Q: How can a small protein grip a site made of strands and loops, where backbone groups needing hydrogen bonds lie among greasy side chains needing cover? The target is a DUF2993 domain-containing protein from Corynebacterium.

Its sequence, possibly a single domain, is: MPPQLASTPLALPEIPGLDFEPPAPVEGMGLPSGTTYTVQSDSTALTGNVKLSYVTIDTAQGPRAAIRVDADRVVLDNLRVRFPSSFEGTPDQWQRSGPGVTTTLTGNFHIFVQSMKVTPQIAGIALPVPIELNAEMVGEELAQKLKQVGAGTPDALSENLVMLDGTMETYYISSDIFMGDFLTISE

The starting 64-residue minibinder is: MSRRIERITRDEDGEVIERREGPPFEPPSTVTDFVQEPDADPNRYRERFRDGDESVEIIITQEA

Co-folded model of the target and the binder:
């Protein structure tokens, strides 16, 4: 029996300027596999009760640290989902909506990521460089990065968060409603 | 290399009522209770959702 890996912090500690309550567990999530896949978009617009949290999730491969993003509504432009091939020399598999095609997830949106690279936009102003955030970061570096992405911002600032050119190494996505034109599987 | 795509549809009691293979599927434009996650098998990917009272699972398996 392999040993259980050492624990990852269960919740983000209170950090000055980044106050929020730990999120409730996602109902119906079950036990994610612990494998990640890549989600990309040209833009991701989150609307309503936007929260970013540092959490630990149980997976079939043991506990994993994750960054959790919650929102009432998410609109993604040019959604791209990549599944890595486990066969050497074989190309990855892609699902793509296409440039200018939007995908909308509405109601109790949850995404759990191992890492993300995004260019946040606040009040129509994009940050000058992308922010890279990894669930394994700890301490002041994590706190600074979460603050830059808008974690723990006032309700007025958390009503609308836009992230440009996102790449997310993702454990799990769910929502009450999914609306999309097409997801095309290609090589 | 190839991949195998399955669509499994279950009724309210969880009983399989349809199993289809092969792309392309005609997806509904709107579904509920959407979940997307990789499988514990690294060659496998799953989407789950509800279409009315039926539950649907799409499984993509990469084959050598």
């Amino acid at each position: 029996m392999p040993p259980q890996l050492a624990s990852t912090p269960l919740a983000l500690p209170e950090i000055p300027g980044l106050d929020f309550e730990p999120p409730a567990p996602v109902e119906g999530m079950g036990l994610p596999s612990g494998t990640t896949y890549t989600v990309q978009s040209d833009s991701t617009a989150l609307t309503g009760n936007v929260k970013l949290s540092y959490v630990t999730i149980d997976t079939a491969q043991g506990p994993r640290a994750a960054i959790r993003v919650d929102a009432d509504r998410v609109v993604l432009d040019n959604l791209r989902v990549r599944f890595p091939s486990s066969f050497e020399g074989t190309p990855d598999q892609w699902q793509r909506s296409g440039p200018g095609v939007t995908t909308t997830l509405t109601g109790n949106f949850h995404i759990f990521v191992q890492s993300m690279k995004v260019t946040p936009q606040i009040a129509g102003i994009a940050l000058p460089v992308p922010i890279e955030l990894n669930a394994e970061m700890v301490g002041e570096e994590l706190a600074q990065k979460l603050k830059q992405v808008g974690a723990g911002t006032p309700d007025a600032l958390s009503e609308n968060l836009v992230m440009l050119d996102g790449t997310m190494e993702t454990y799990y996505i769910s929502s009450d409603i999914f609306m999309g034109d097409f997801l095309t599987i290609s090589e | 290399m190839s991949r195998r795509i399955e669509r499994i549809t279950r009724d309210e009691d969880g009983e399989v009522i349809e199993r289809r293979e092969g792309p392309p599927f005609e997806p509904p434009s709107t579904v509920t209770d959407f979940v997307q996650e990789p499988d514990a098998d690294p060659n496998r990917y799953r989407e789950r959702f509800r279409d009315g009272d039926e539950s649907v699972e799409i499984i993509i398996t990469q084959e050598a």

A: It has to replace the water it displaces with suitable polar partners while fitting the nonpolar surface. All structures and outcomes here are computed, so they are plausible predictions that no measurement has checked. Each design is compared with the template, the best design up to that point.

Q: What does Q62D do, in the binder's sixth strand?

A: It is predicted to bind better and becomes the template. Q62 hydrogen-bonds to target S85, whereas D62 bonds to the backbone and side chain of target S86, still resting against F87. The short carboxylate probably suits this loop's donors. Binder R3 also gains bonds to the target backbone at F83 and P84.

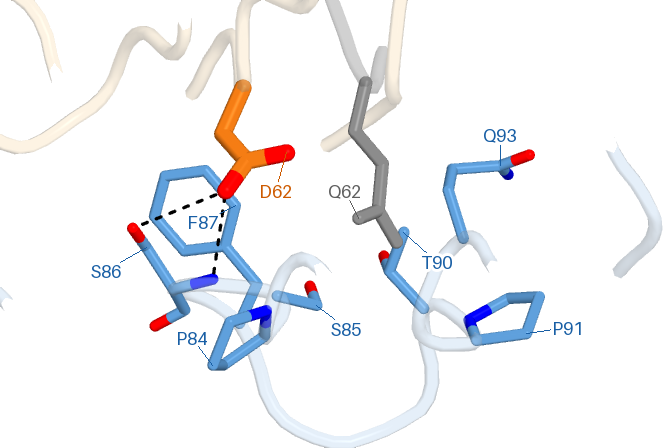
Q62D beside target S85, S86 and F87, with the old side chain gray, the new one orange and target residues blue. Each close-up shows one of several predicted models, with close polar atoms joined by dashes; the text counts only contacts that most of the models share.

Q: And P42Q with F49L?

A: The calculation disfavors the pair. Binder loop residue P42 only grazes the target, while F49, in the fifth strand, lies against target F182. Neither replacement holds a steady contact. Lost aromatic packing may be the cost, though proline's stiffness could matter too.

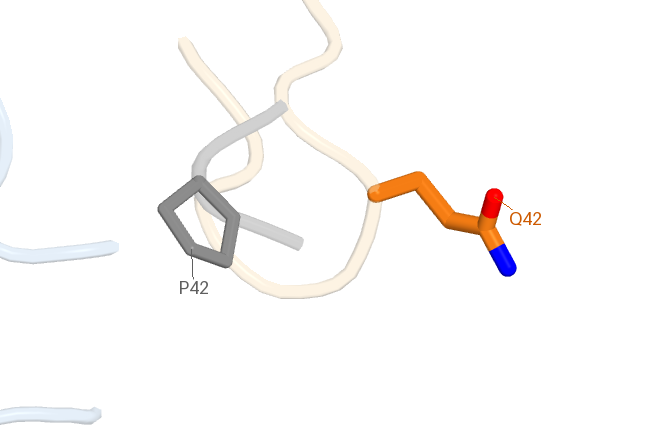
P42Q, with the old binder laid onto the new pose and no target residue near enough to draw.

Q: What about F49E with D62T?

A: The modelled interaction gets weaker. Packing on target F182 disappears again, and T62 touches target F87 without bonding to S86. Binder R3 also loses its bonds to the target backbone. Either swap could be responsible.

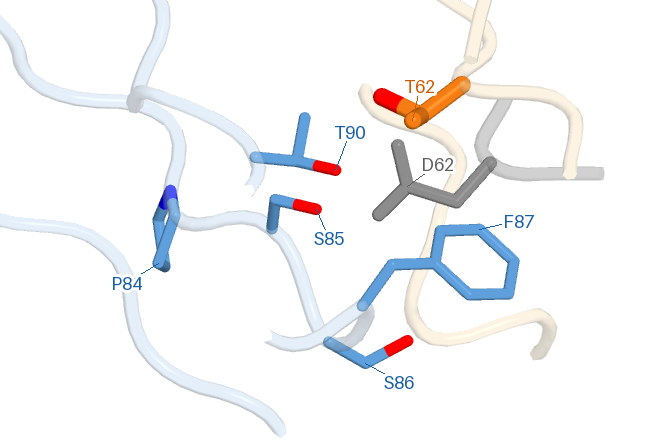
D62T beside target S85, S86 and F87.

Q: How do V31I and V35W fare, in the third and fourth strands?

A: They are predicted to bind far worse. In the template, V31 pairs with the backbone of target F178, and V35 sits against target Y172. Extra bulk might disrupt the strand pairing, but the new complex is too uncertain to show how.

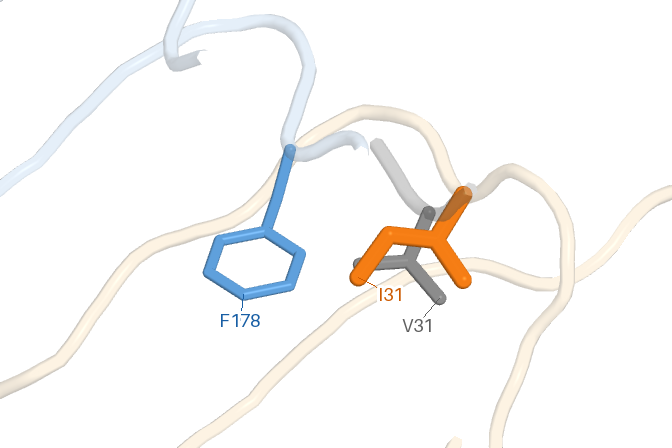
V31I beside target F178.

Q: What happens with F34E and Y45R?

A: The design is strongly disfavored, and the binder has no reliable placement. F34 normally covers target L105 and F178, while Y45 nestles against target Y37, F83 and P84. Burying charges on these largely nonpolar patches is probably costly.

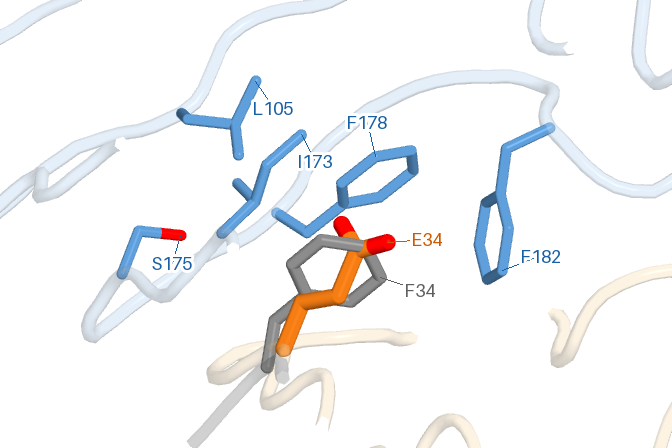
F34E laid onto the earlier pose, near target L105, F178 and F182.

Q: And Q36A with D62P?

A: This design is predicted to bind worse. A36 keeps the backbone bonds to target Y37 and I173, but loses glutamine's packing on Y37 and F83 and its bond to target Q95. P62 gives up the bonds to target S86. Both positions shed side-chain contacts, so the blame cannot be assigned.

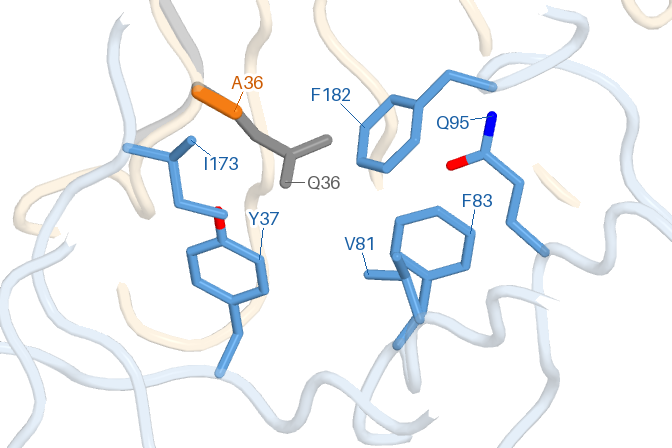
Q36A among target Y37, F83, Q95 and I173.

Q: What does F34L do alone?

A: The modelled interaction gets much weaker. Leucine keeps the backbone bond to target S175 and touches F178 and F182, but no longer reaches target L105. Being greasy is apparently not enough here, and the ring's reach and flat shape seem to matter.

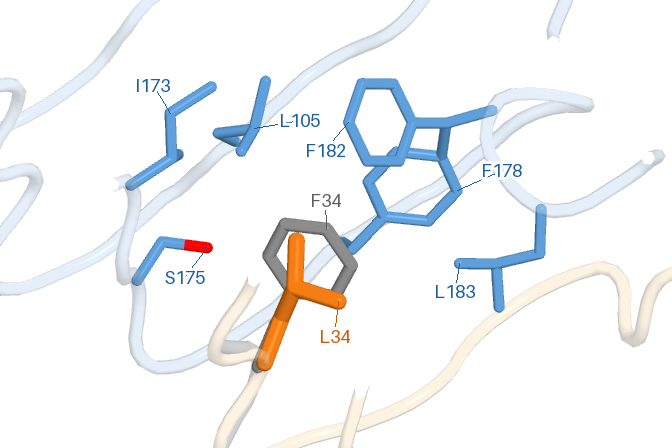
F34L among target L105, S175, F178 and F182.

Q: What about R3F, in the first strand?

A: The calculation strongly disfavors it and finds no trustworthy arrangement of the complex. R3 donates hydrogen bonds to the target backbone at F83 and P84 and lies along S85 and Q93. Phenylalanine's ring cannot supply those bonds, which likely explains the loss.

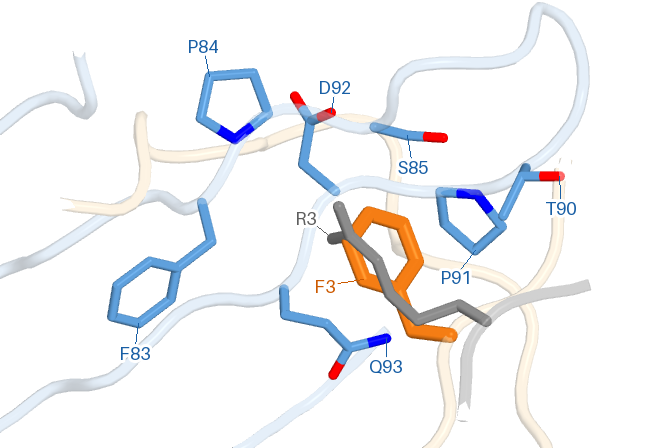
R3F laid onto the earlier pose, near target F83, P84 and Q93.

Q: How does D39K with Y45I come out?

A: It is predicted to bind worse. K39 loses the binder loop's backbone bonding to target S33. I45 still touches target F83, but lacks tyrosine's packing on Y37 and its bond to the P84 backbone. Either loss could account for the result.

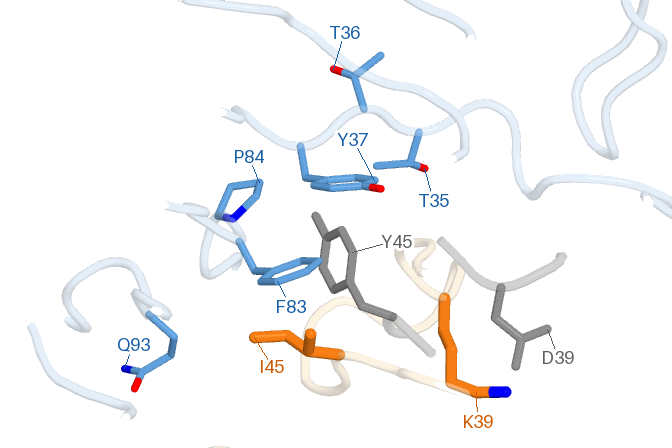
Y45I and D39K, with target Y37, F83 and P84.

Q: And P28D, in a loop?

A: The modelled interaction is essentially unchanged, so the template stays. P28 merely brushes target G180 and F182, and D28 finds no lasting partner. This side chain seems to contribute little.

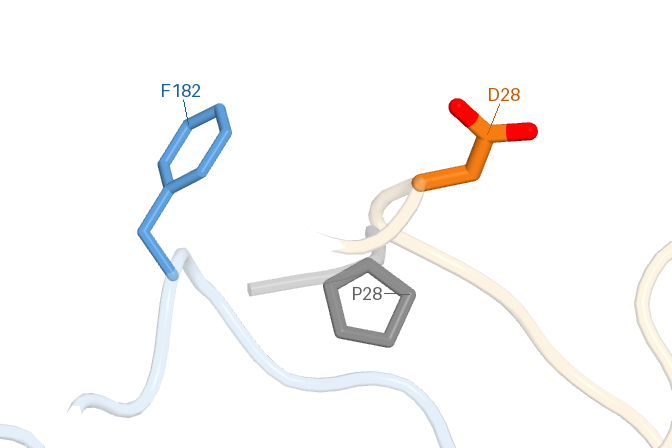
P28D near target F182.

Q: What follows from Q36R with Y45E?

A: Predicted binding is far worse, with no dependable pose. In the template, both binder residues lie against target Y37 and F83. Charged replacements probably suit that aromatic surface poorly, though their effects cannot be separated.

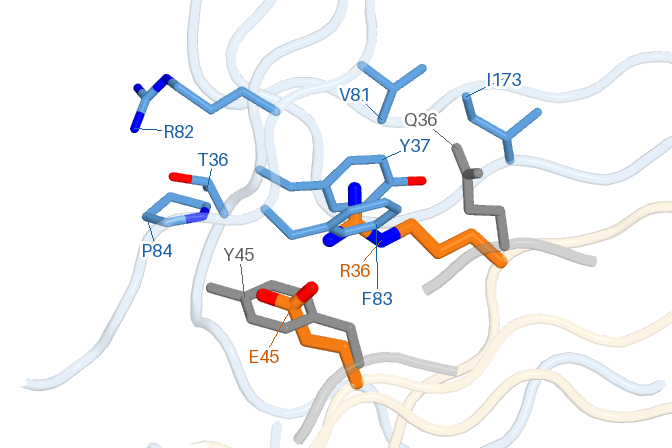
Q36R and Y45E laid onto the earlier pose, near target Y37, F83 and I173.

Q: What about V31Y with E47Q?

A: The calculation rates it about level with the template, and the pair is not kept. Y31 retains the backbone bond to target F178 but loses the packing there, while Q47 bonds to target Q95 as glutamate does. New packing appears elsewhere, on target I173 and Y171, and may compensate.

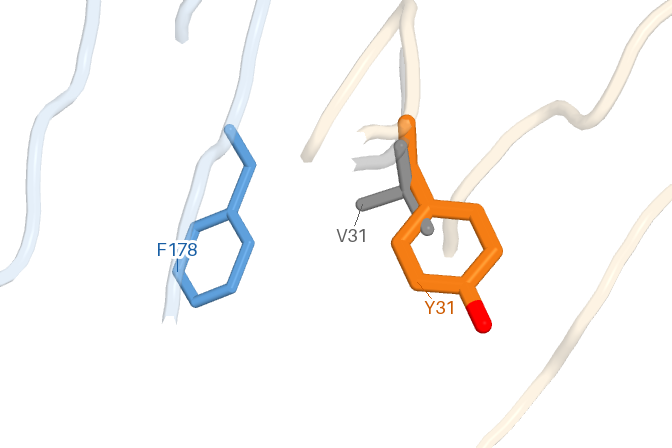
V31Y beside target F178.

Q: How do F25I and E37D fare?

A: They are favored, and both enter the template. Binder loop residue F25 scarcely reaches target L183, whereas I25 makes a backbone-to-backbone bond with target I185. The shorter D37 largely withdraws from target Y172, and binder Q36 and D39 lose some backbone bonding. The new pairing may outweigh those losses, but neither swap is seen alone.

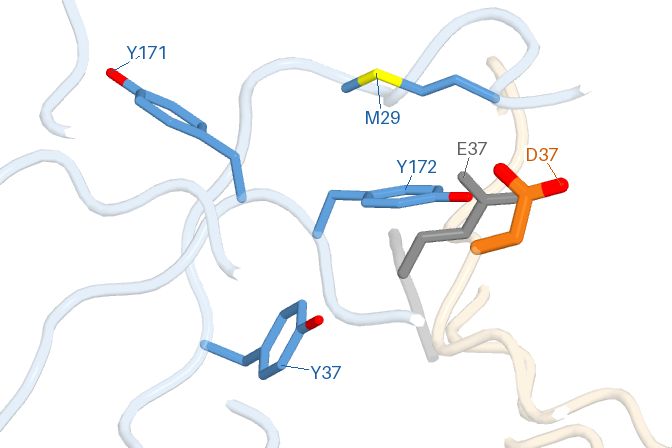
E37D near target Y171 and Y172.

Q: And P24T with E47Q?

A: The modelled interaction gets stronger, making this the template. P24 only skims target T184 and I185, while T24 settles against target T184 and S186. Q47 keeps the bond to target Q95, and binder Q36 regains its backbone bond to target Y37. Threonine may let the loop fit more closely, although E47Q could contribute in this setting.

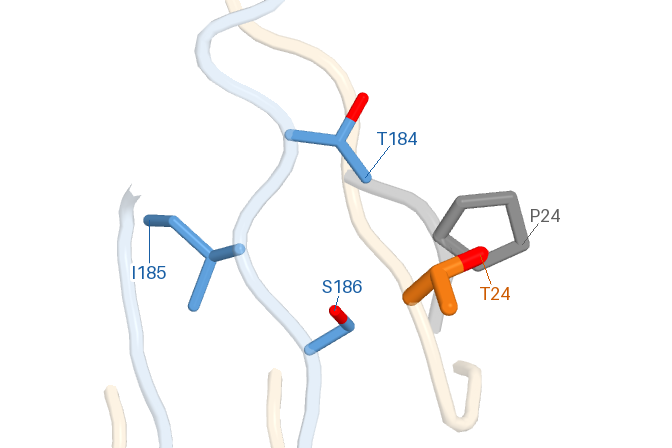
P24T beside target T184, I185 and S186.

Q: What does P38H do?

A: Predicted binding stays about the same, and the swap is left out. Proline makes only glancing contact, whereas histidine bonds to target S33 and leans on T35. Meanwhile binder T24 loses its packing on target T184. Added contacts need not bring a net gain.

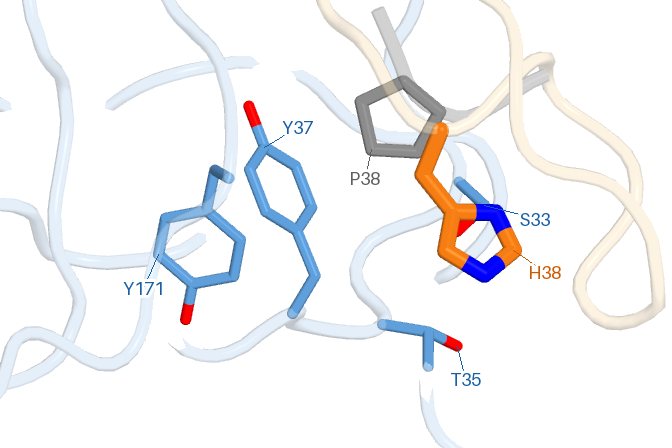
P38H near target S33 and T35.

Q: What about I5K with D39P?

A: The pair is strongly disfavored. K5 keeps isoleucine's contact with target Q93, adding a hydrogen bond there and packing on target I185. P39, which has no amide hydrogen, loses the backbone bond to target S33. That loss or a partly buried lysine may hurt, but the contacts do not clearly explain so large a drop.

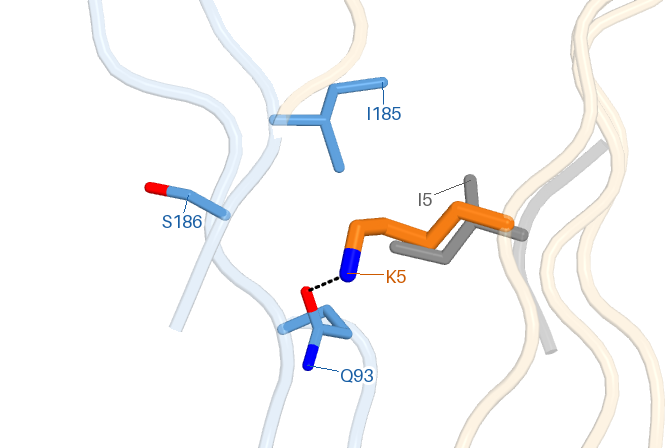
I5K near target Q93, I185 and S186.

Q: Which design comes out best overall?

A: The one carrying P24T, F25I, E37D, E47Q and Q62D. It is predicted to bind far better than the start, with a confidently modelled interface.

Its sequence is: MSRRIERITRDEDGEVIERREGPTIEPPSTVTDFVQDPDADPNRYRQRFRDGDESVEIIITDEA

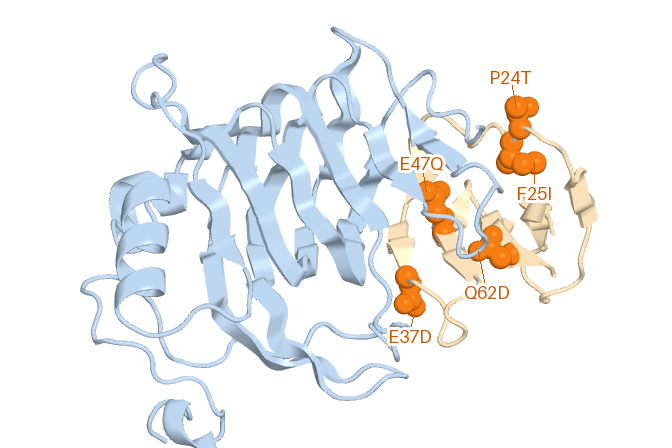
The whole final complex, with the target pale blue, the binder pale orange and side chains that differ from the start as orange spheres.

Q: So what does this target want from a binder?

A: The predictions favor backbone pairing from binder S29 to Q36 along target G180 to I173, flanked by binder I25 bonding to target I185 and binder D39 to target S33. For the nonpolar patches, they favor phenylalanine at binder position 34 and, on evidence from paired swaps only, aromatic Y45 and F49, neutral Q36 and compact V35. At the target's F83 to F87 stretch, they favor binder R3 as a hydrogen-bond donor and D62 as a short acceptor. Binder T24 with Q47, and I25 with D37, are favored as pairs.

Designs fare worse in the calculation when they shrink or charge those aromatic side chains, replace D39, or remove the hydrogen-bonding groups at binder positions 3 and 62.